# A helical minibinder on a CheW-like domain

The surface this binder covers is made mostly of β-strands, with a short helical stretch and some loop at its margins. It belongs to a bacterial CheW-like domain-containing protein and mixes hydrophobic side chains, charged groups and exposed backbone. All structures and outcomes here come from a structural model, so they are plausible predictions that no experiment has checked.

Target: MKMSVIFEVGALNCALPQREIKEILAMPSLVLPPGMPAILAGFVKLEDQYLPVVDLGRVFQQSPQPLTIDQHLLRLAHHPWLCLVNRVLDLAQLSEPVPVNPGHSFNNCVSGLSSYQGCEIALLEISQLLLQEERLRMVALQEILQARLSDLAPESP

Starting binder, 67 residues: MFKEIIKNMNKEELERLAEEYIEKSRELFRIIKDGDFDLEKQRELFRKLHQINEEIDEIWEELKRFQ

The predicted pose of the binder on its target:
């Protein structure tokens, strides 16, 4: 049993254990460098650090949607990036998930299914959200952005 | 200190405490979700939320004594 944050990604209701989430941010302005992996929405500057923002709708291969002010970022506690989600719904106690057929999960990033208030909830496995190539490209872009900030002297919005 | 307090509780007391803490956690989350707080305040509230949920986990672990 785990207290989990429940959120929308397109037509899906998803969850992560609350312990995996460091903070929830209202949708900020994003920096859009050229050459981003398709799954990135952009980068956000927090303090003096650029962090990549992964669009979970793109990870789940949903139709592209315009960014809206109703969207939120989930800053992850144990990974150096954030998830873009459409709407944060609730915090609730979820029981052990029912296993899913691997051929029917989105990129194997759904570890199981649960139910909340009559709705099916997809439990996500953070370690399965990104391909290794995507992770390496994110790190490379983050380093480029950080280096440019250092060369141009400190700047803040 | 929280662990010491709960280890002497019976099953019924632990279940009641879990229900109380779950409701506190959900209420704080609603405040966080619905509020318009700056980043520093948001982080403070989320730290409190994390602490409550850690305590819930400890209560659930202690309830295993009665399985």
């Amino acid at each position: 049993m785990k207290m989990s944050v429940i959120f929308e990604v397109g037509a899906l209701n998803c969850a992560l254990p609350q312990r995996e989430i460091k903070e929830i941010l209202a949708m900020p302005s994003l920096v859009l460098p050229p050459g981003m992996p398709a799954i990135l929405a952009g980068f956000v500057k927090l303090e003096d650090q650029y962090l990549p923002v992964v669009d979970l709708g793109r990870v789940f291969q949903q139709s592209p949607q315009p960014l809206t002010i109703d969207q939120h970022l989930l800053r992850l506690a144990h990974h150096p990036w954030l998830c873009l989600v459409n709407r944060v719904l609730d915090l609730a106690q979820l029981s052990e998930p029912v296993p899913v057929n691997p051929g029917h999960s989105f990129n194997n990033c759904v570890s199981g299914l649960s139910s909340y208030q009559g709705c099916e909830i997809a439990l996500l496995e953070i370690s399965q959200l990104l391909l290794q190539e995507e992770r390496l490209r994110m790190v490379a872009l983050q380093e480029i952005l950080q280096a440019r900030l250092s060369d141009l002297a400190p700047e803040s919005p | 200190m929280f662990k010491e307090i709960i280890k002497n509780m019976n099953k019924e007391e632990l279940e009641r405490l879990a229900e109380e803490y779950i409701e506190k956690s959900r209420e704080l989350f609603r405040i966080i979700k619905d509020g318009d707080f700056d980043l520093e305040k948001q982080r403070e509230l989320f730290r409190k939320l994390h602490q409550i949920n850690e305590e819930i986990d400890e209560i659930w672990e202690e309830l295993k004594r009665f399985q």

The binder presents helices 2 and 3 to the target. Each step edits the incumbent, the best design so far, and is compared with it.

## Helix 2 and the strand surface

Step 1 is F29L+K33N. As far as predicted binding goes, the pair is highly detrimental. In the incumbent, the binder's Phe29 lies among the target's Val5, Ile24, Val88, Asp90 and Leu91, while its Lys33 rests against target Val88 and Leu89. The variant cannot be placed reliably, so its contacts are unknown, and either edit could be responsible.

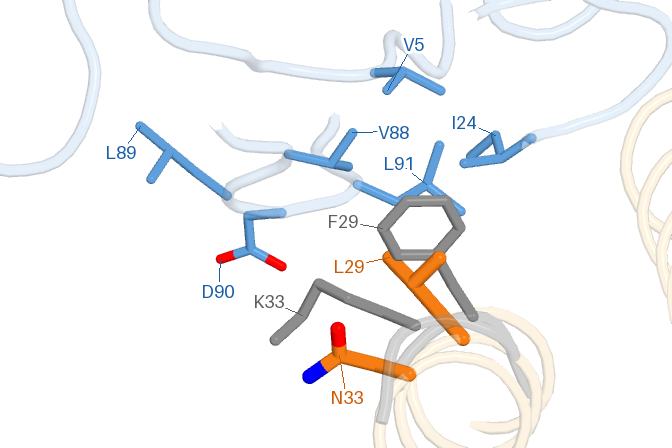
F29L+K33N laid onto the earlier pose near target Val5, Ile24, Val88 and Leu89, with old side chains gray, new ones orange and target residues blue. The close-ups each come from a single predicted structure, whose polar contacts are dashed; the description keeps to bonds found in a majority of the models.

Step 2 is F29V. Expected effect on affinity: severely detrimental. This single edit is enough to leave the model without a dependable complex. Valine is hydrophobic but short, and probably cannot span the patch that the phenyl ring covers.

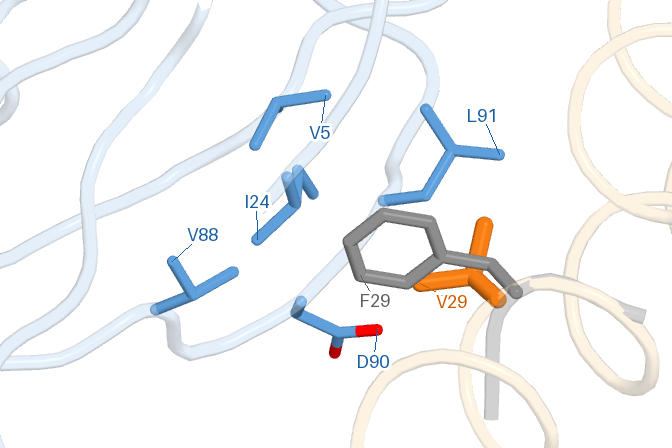
F29V laid onto the earlier pose, with target Val5, Ile24, Val88, Asp90 and Leu91.

Step 3 is F29I+F46L. Carrying these edits, the binder is predicted to be far weaker than the incumbent. Phe46, on binder helix 3, normally lies along target Ile21 through Ile24. Both rings give way to smaller aliphatic groups, and no trustworthy pose emerges. Given step 2, losing Phe29 may be explanation enough.

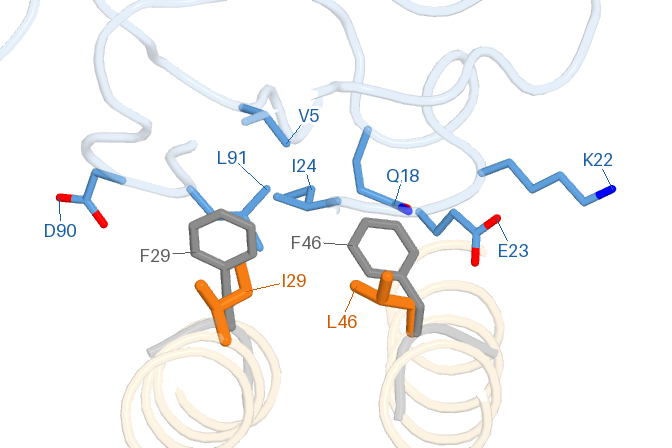
F29I+F46L laid onto the earlier pose, with target Val5, Lys22, Glu23, Ile24 and Leu91.

## Along helix 3

Step 4 is N53V. Summary of the prediction: an improvement. The binder's Asn53 touches target Met3 and hydrogen-bonds to target Gln18. Valine makes nonpolar contact with both, and the binder's His50 gains hydrogen bonds to target Gln18 and the Ile21 backbone. A small hydrophobic group seems to suit the methionine, while a neighbour takes over the polar role. N53V is carried forward.

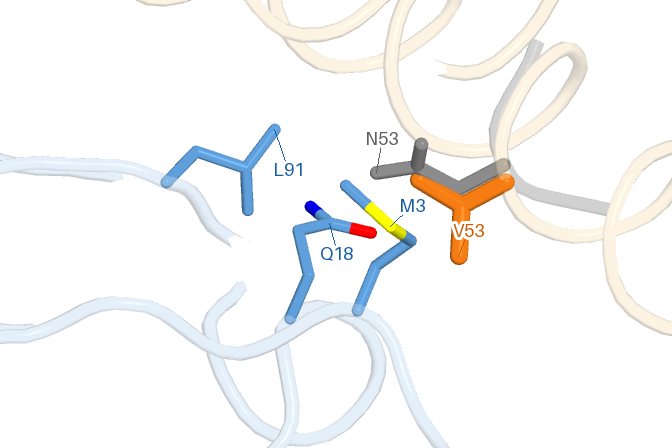
N53V with target Met3, Gln18 and Leu91.

Step 5 is I22S+V53Y. Computed against the incumbent, the outcome is strongly negative for binding. The binder's Ile22 and Val53 both touch target Met3, and after the edits no pose is convincing. Serine removes hydrophobic surface and tyrosine may crowd the site, but the two effects cannot be separated.

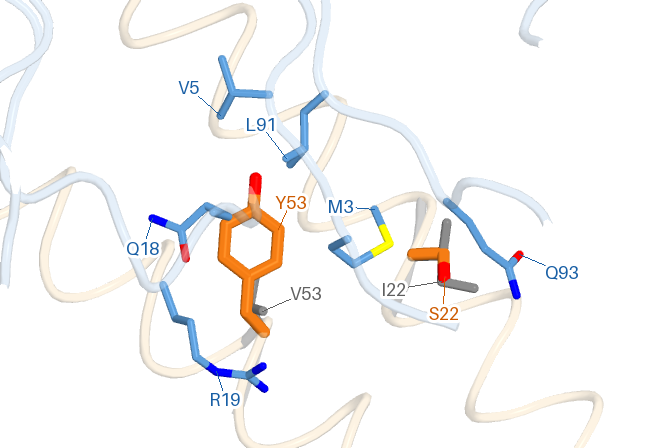
V53Y+I22S laid onto the earlier pose, with target Met3, Gln18, Arg19 and Gln93.

Step 6 is R26E+F46H+V53L. For predicted binding, the combination is detrimental. The binder's Arg26 forms a salt bridge with target Asp90 and hydrogen-bonds to target Tyr116 and the Leu91 backbone. Glutamate loses these and brings a negative charge near the aspartate, a plausible cost. In the binder, His46 covers less strand than phenylalanine but bonds to the target's Ile24 backbone, and Leu53 keeps valine's partners.

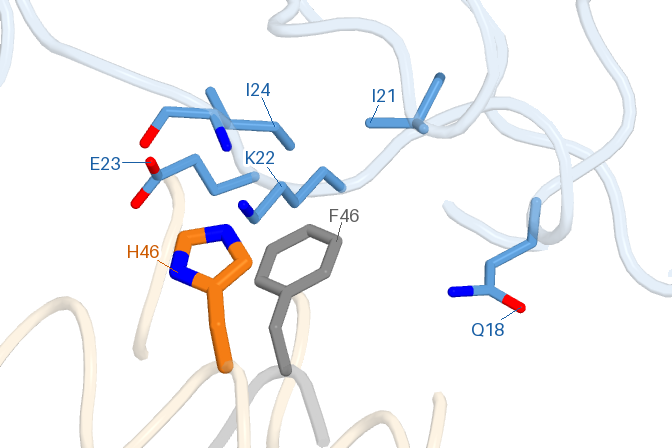
F46H with target Ile21, Lys22, Glu23 and Ile24.

Step 7 is Q42Y+L49I. Modelled effect on affinity: highly detrimental. The binder's Gln42 hydrogen-bonds to the backbone of target Ile24, whereas tyrosine leans on target Ala26 without that bond. Binder position 49 still touches target Gln18. Suspicion therefore falls on the lost backbone bond, although neither edit is tested alone.

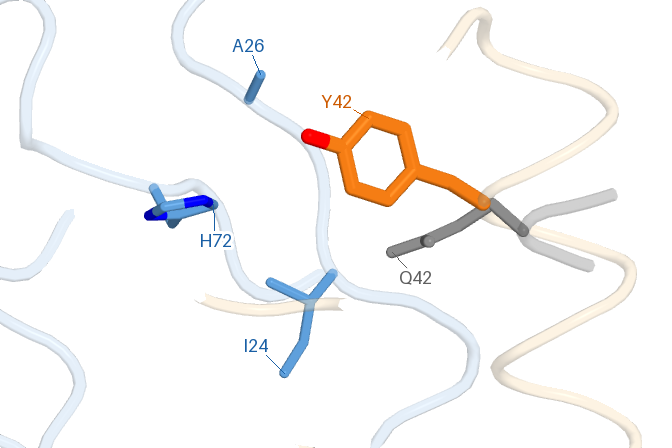
Q42Y with target Ile24, Ala26 and His72.

Step 8 is R43K. With this edit, the binder is expected to be weaker than the incumbent. Its Arg43 forms salt bridges with target Glu23 and Glu47, despite the nearby positive charge of target Arg75. Lysine still touches Glu23 but pairs only with Glu47. Arginine's broad guanidinium group probably serves this acidic site better than a single amine.

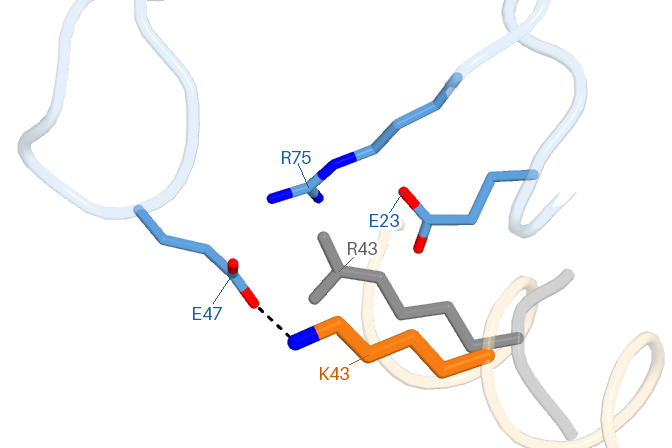
R43K with target Glu23, Glu47 and Arg75.

## The central patch and its polar rim

Step 9 is R26N+F29Y+F46L. Summary of the prediction: a large setback. The edits replace the binder's partner for target Asp90 and both phenylalanines lying on the strands, and the model finds no credible placement. Tyrosine keeps a ring at position 29, but its hydroxyl cannot be judged amid the other changes.

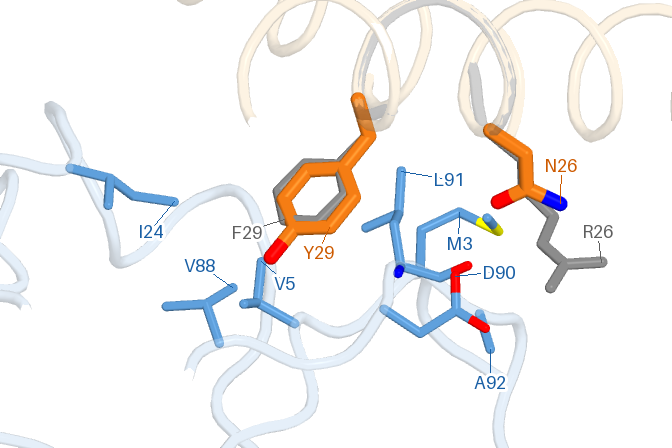
F29Y+R26N laid onto the earlier pose, with target Val5, Ile24, Val88, Asp90 and Leu91.

Step 10 is R26K+L39Y. Computed against the incumbent, the outcome is essentially flat for binding. The binder's Lys26 keeps the links to target Asp90 and the Leu91 backbone but loses Tyr116. Its Tyr39 hydrogen-bonds to target Glu23 and Arg75, where leucine makes only glancing contact. Meanwhile binder Leu49 and His50 let go of target Gln18. Gains and losses may cancel, and the incumbent stays.

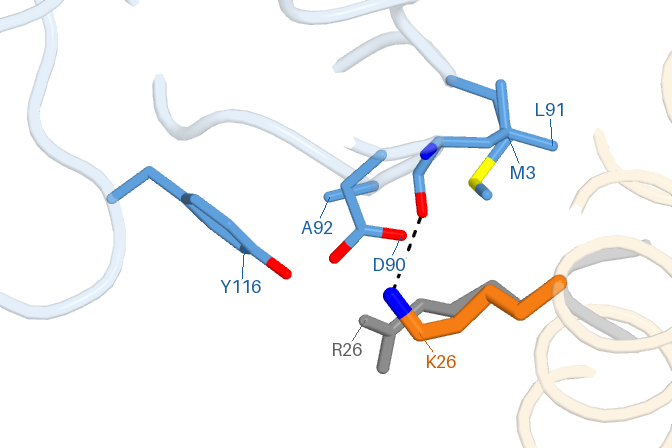
R26K with target Asp90, Leu91 and Tyr116.

Step 11 is H50Y. As far as modelled binding goes, it is detrimental. The binder's histidine bonds to target Gln18 and the Ile21 backbone. Tyrosine instead lies against target Arg19 and bonds to its backbone. The larger ring may simply fit less well in the space beside Gln18.

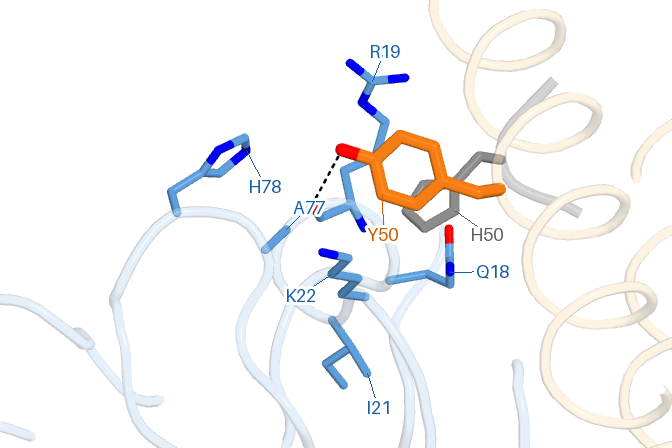
H50Y with target Gln18, Arg19 and Ile21.

Step 12 is K33R+Q42E+V53T. Predicted effect on affinity: detrimental. The binder's Arg33 trades contact with target Val88 for a hydrogen bond to the Leu89 backbone. Its Thr53 stays by target Met3 and bonds to Gln18, much as the original asparagine does. Its Glu42 loses the bond to the target's Ile24 backbone, perhaps because a carboxylate cannot donate a hydrogen bond as an amide can. Any of these could contribute.

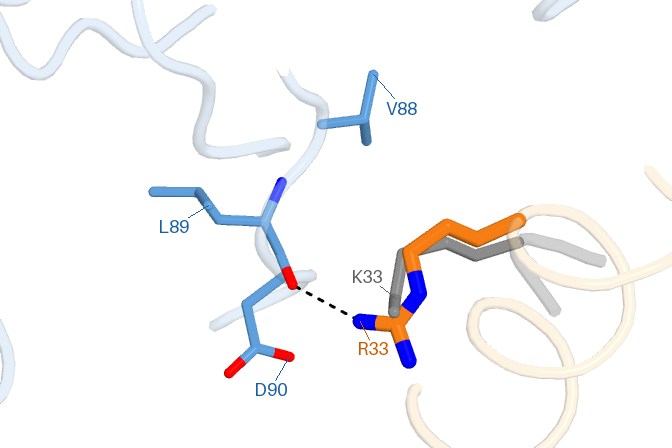
K33R with target Val88, Leu89 and Asp90.

Step 13 is I22K+S25D+R26Y. Carrying this set, the binder is predicted to be weaker than the incumbent. Binder Lys22 bonds to target Gln93, binder Asp25 to target Gln18, and binder Tyr26 to target Asp90, in place of the salt bridge. Elsewhere, the binder's Phe46 slips off target Ile21 and Lys22. The new hydrogen bonds apparently do not repay the disturbance, possibly because polar groups must shed water to form them.

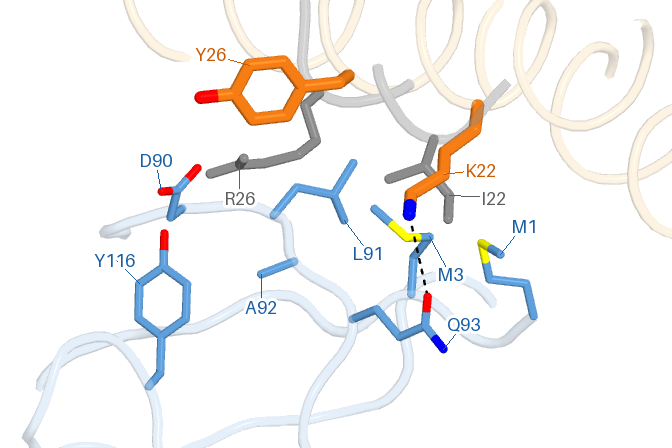
R26Y+I22K with target Met1, Met3, Asp90, Leu91 and Gln93.

Step 14 is F29N+F46L. Summary of the prediction: a major setback. Asparagine offers a small polar group to the hydrophobic patch around target Val5 and Ile24, and the binder's position becomes uncertain. F46L has appeared only alongside edits to Phe29, so its own effect remains unknown.

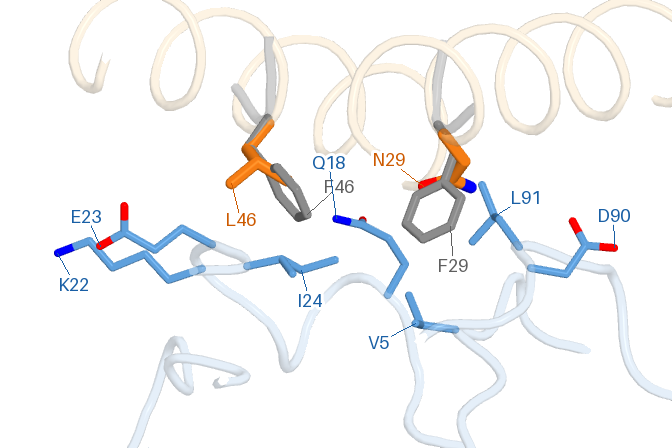
F29N+F46L laid onto the earlier pose, with target Val5, Lys22, Glu23, Ile24 and Leu91.

## The strand edges and their neighbours

Step 15 is Q42N+D57Y. Computed against the incumbent, the outcome is positive for binding. The binder's Asn42 keeps the bond to the target's Ile24 backbone with a shorter side chain. Its Tyr57 gives up aspartate's salt bridge with target Arg19, but lies against target Lys2 and Arg19 and bonds to the Met3 backbone. Binder Glu54 now pairs with Arg19, so the ring seems to add surface while the charge stays satisfied. Both edits are carried forward and share the credit.

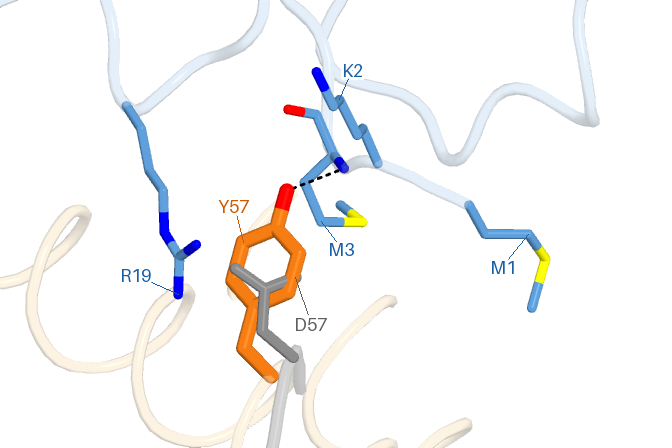
D57Y with target Met1, Lys2, Met3 and Arg19.

Step 16 is S25F+R26Y. For predicted binding, the pair is severely detrimental. The binder's small Ser25 only skims target Met3 and Leu91, and its Arg26 pairs with target Asp90. Adjacent rings here may be too bulky, though with no reliable pose that remains a guess.

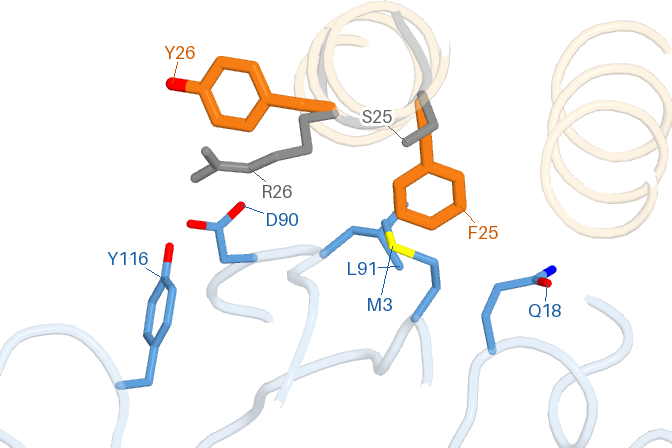
R26Y+S25F laid onto the earlier pose, with target Met3, Gln18, Asp90 and Leu91.

Step 17 is R26L+F46N+H50A. Expected effect on affinity: beneficial. The binder's Leu26 abandons arginine's polar links and rests on target Leu91. Its Asn46 covers less strand than phenylalanine but hydrogen-bonds to the target's Ile24 backbone. Its His50 by now only brushes target Gln18, so alanine sacrifices little.

Elsewhere, the backbone of binder Lys33 bonds to target His72, and binder Leu39 meets target Leu46. Binder Arg43 loses its salt bridge with target Glu23 but also escapes Arg75. Smaller side chains may let the helices settle better, though no edit is isolated. All three are carried forward.

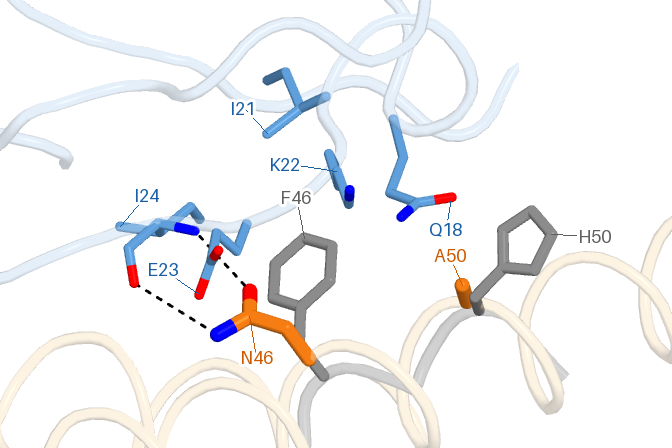
F46N+H50A with target Gln18, Ile21, Lys22, Glu23 and Ile24.

Step 18 is I32L+N46Q. With these edits, the binder is probably weaker than the incumbent, by the model's estimate. Binder position 32 loses its faint contact with target Ile24, while Gln46 keeps asparagine's partners. The binder's Arg43 regains its salt bridge with target Glu23, sits near Arg75 again and lies less closely against Glu47. These shifts do not clearly explain the decline.

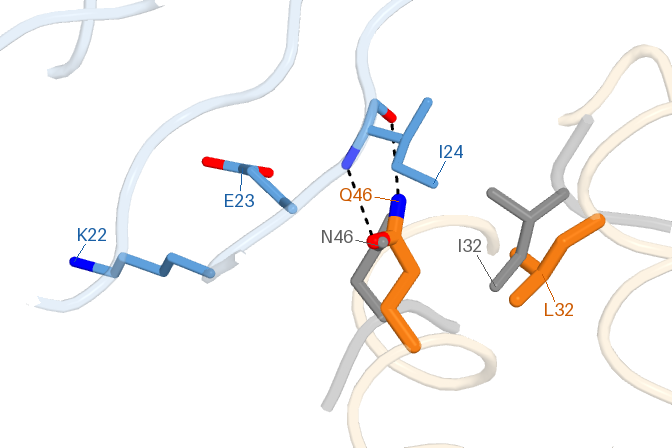
N46Q+I32L with target Lys22, Glu23 and Ile24.

Step 19 is L39F+N42L. Summary of the prediction: a setback. The binder's Phe39 leaves target Leu46 for Leu25 and Glu47. Its Leu42 also touches target Leu25, but cannot make asparagine's hydrogen bonds to target Glu23 and the Ile24 backbone. As in steps 7 and 12, loss of that backbone bond accompanies the decline.

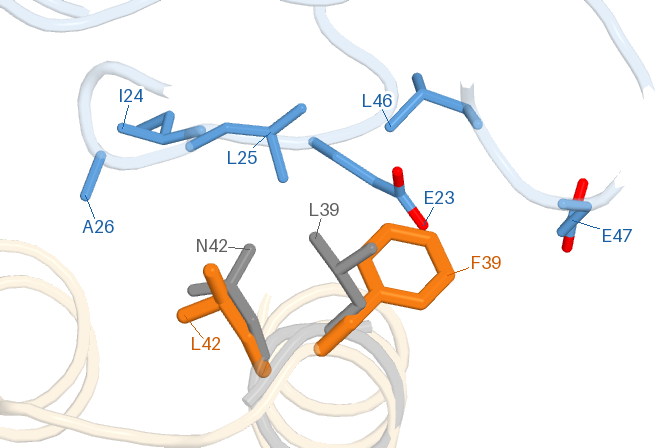
L39F+N42L with target Glu23, Ile24, Leu25, Leu46 and Glu47.

## What the target surface asks for

The best design comes from step 17 and carries R26L+Q42N+F46N+H50A+N53V+D57Y. Its interface is modelled with confidence, and it is predicted to bind far better than the starting design.

Final binder: MFKEIIKNMNKEELERLAEEYIEKSLELFRIIKDGDFDLEKNRELNRKLAQIVEEIYEIWEELKRFQ

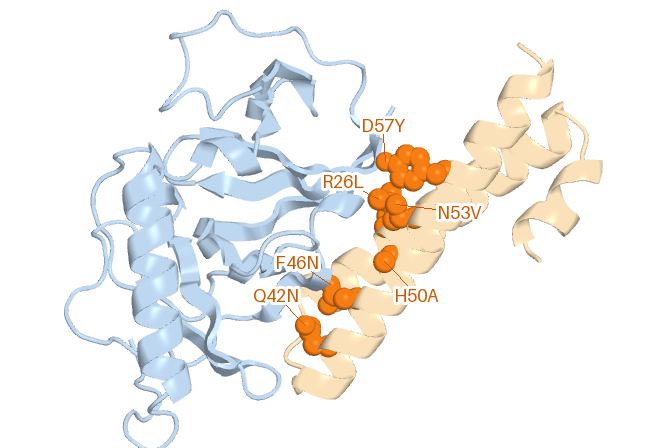
The final complex, with the target pale blue, the binder pale orange and side chains that differ from the start as orange spheres.

The predictions favor phenylalanine at binder position 29, over the target's Val5, Ile24, Val88 and Leu91. Every variant replacing it loses a dependable pose, though only valine is tested alone. Around target Met3 they favor nonpolar contact, with a compact valine at binder position 53, supported by Ile56 and the unedited Trp60.

Along the target's Glu23 and Ile24, the favored design places short amides at binder positions 42 and 46, both bonded to backbone. Arginine is preferred to lysine at 43, facing target Glu47. Binder Tyr57 and Glu54 together attend to target Arg19, while Leu26 and Ala50 belong to a favorable combination, which suggests that a salt bridge to target Asp90 is dispensable.

The predictions argue against shrinking the binder's Phe29, placing tyrosine at 50 and, less certainly, giving up the backbone bond at 42 or adding bulk at 25 and 53. They favor a filled hydrophobic centre, bordered by polar groups of the right length to meet the target's exposed backbone.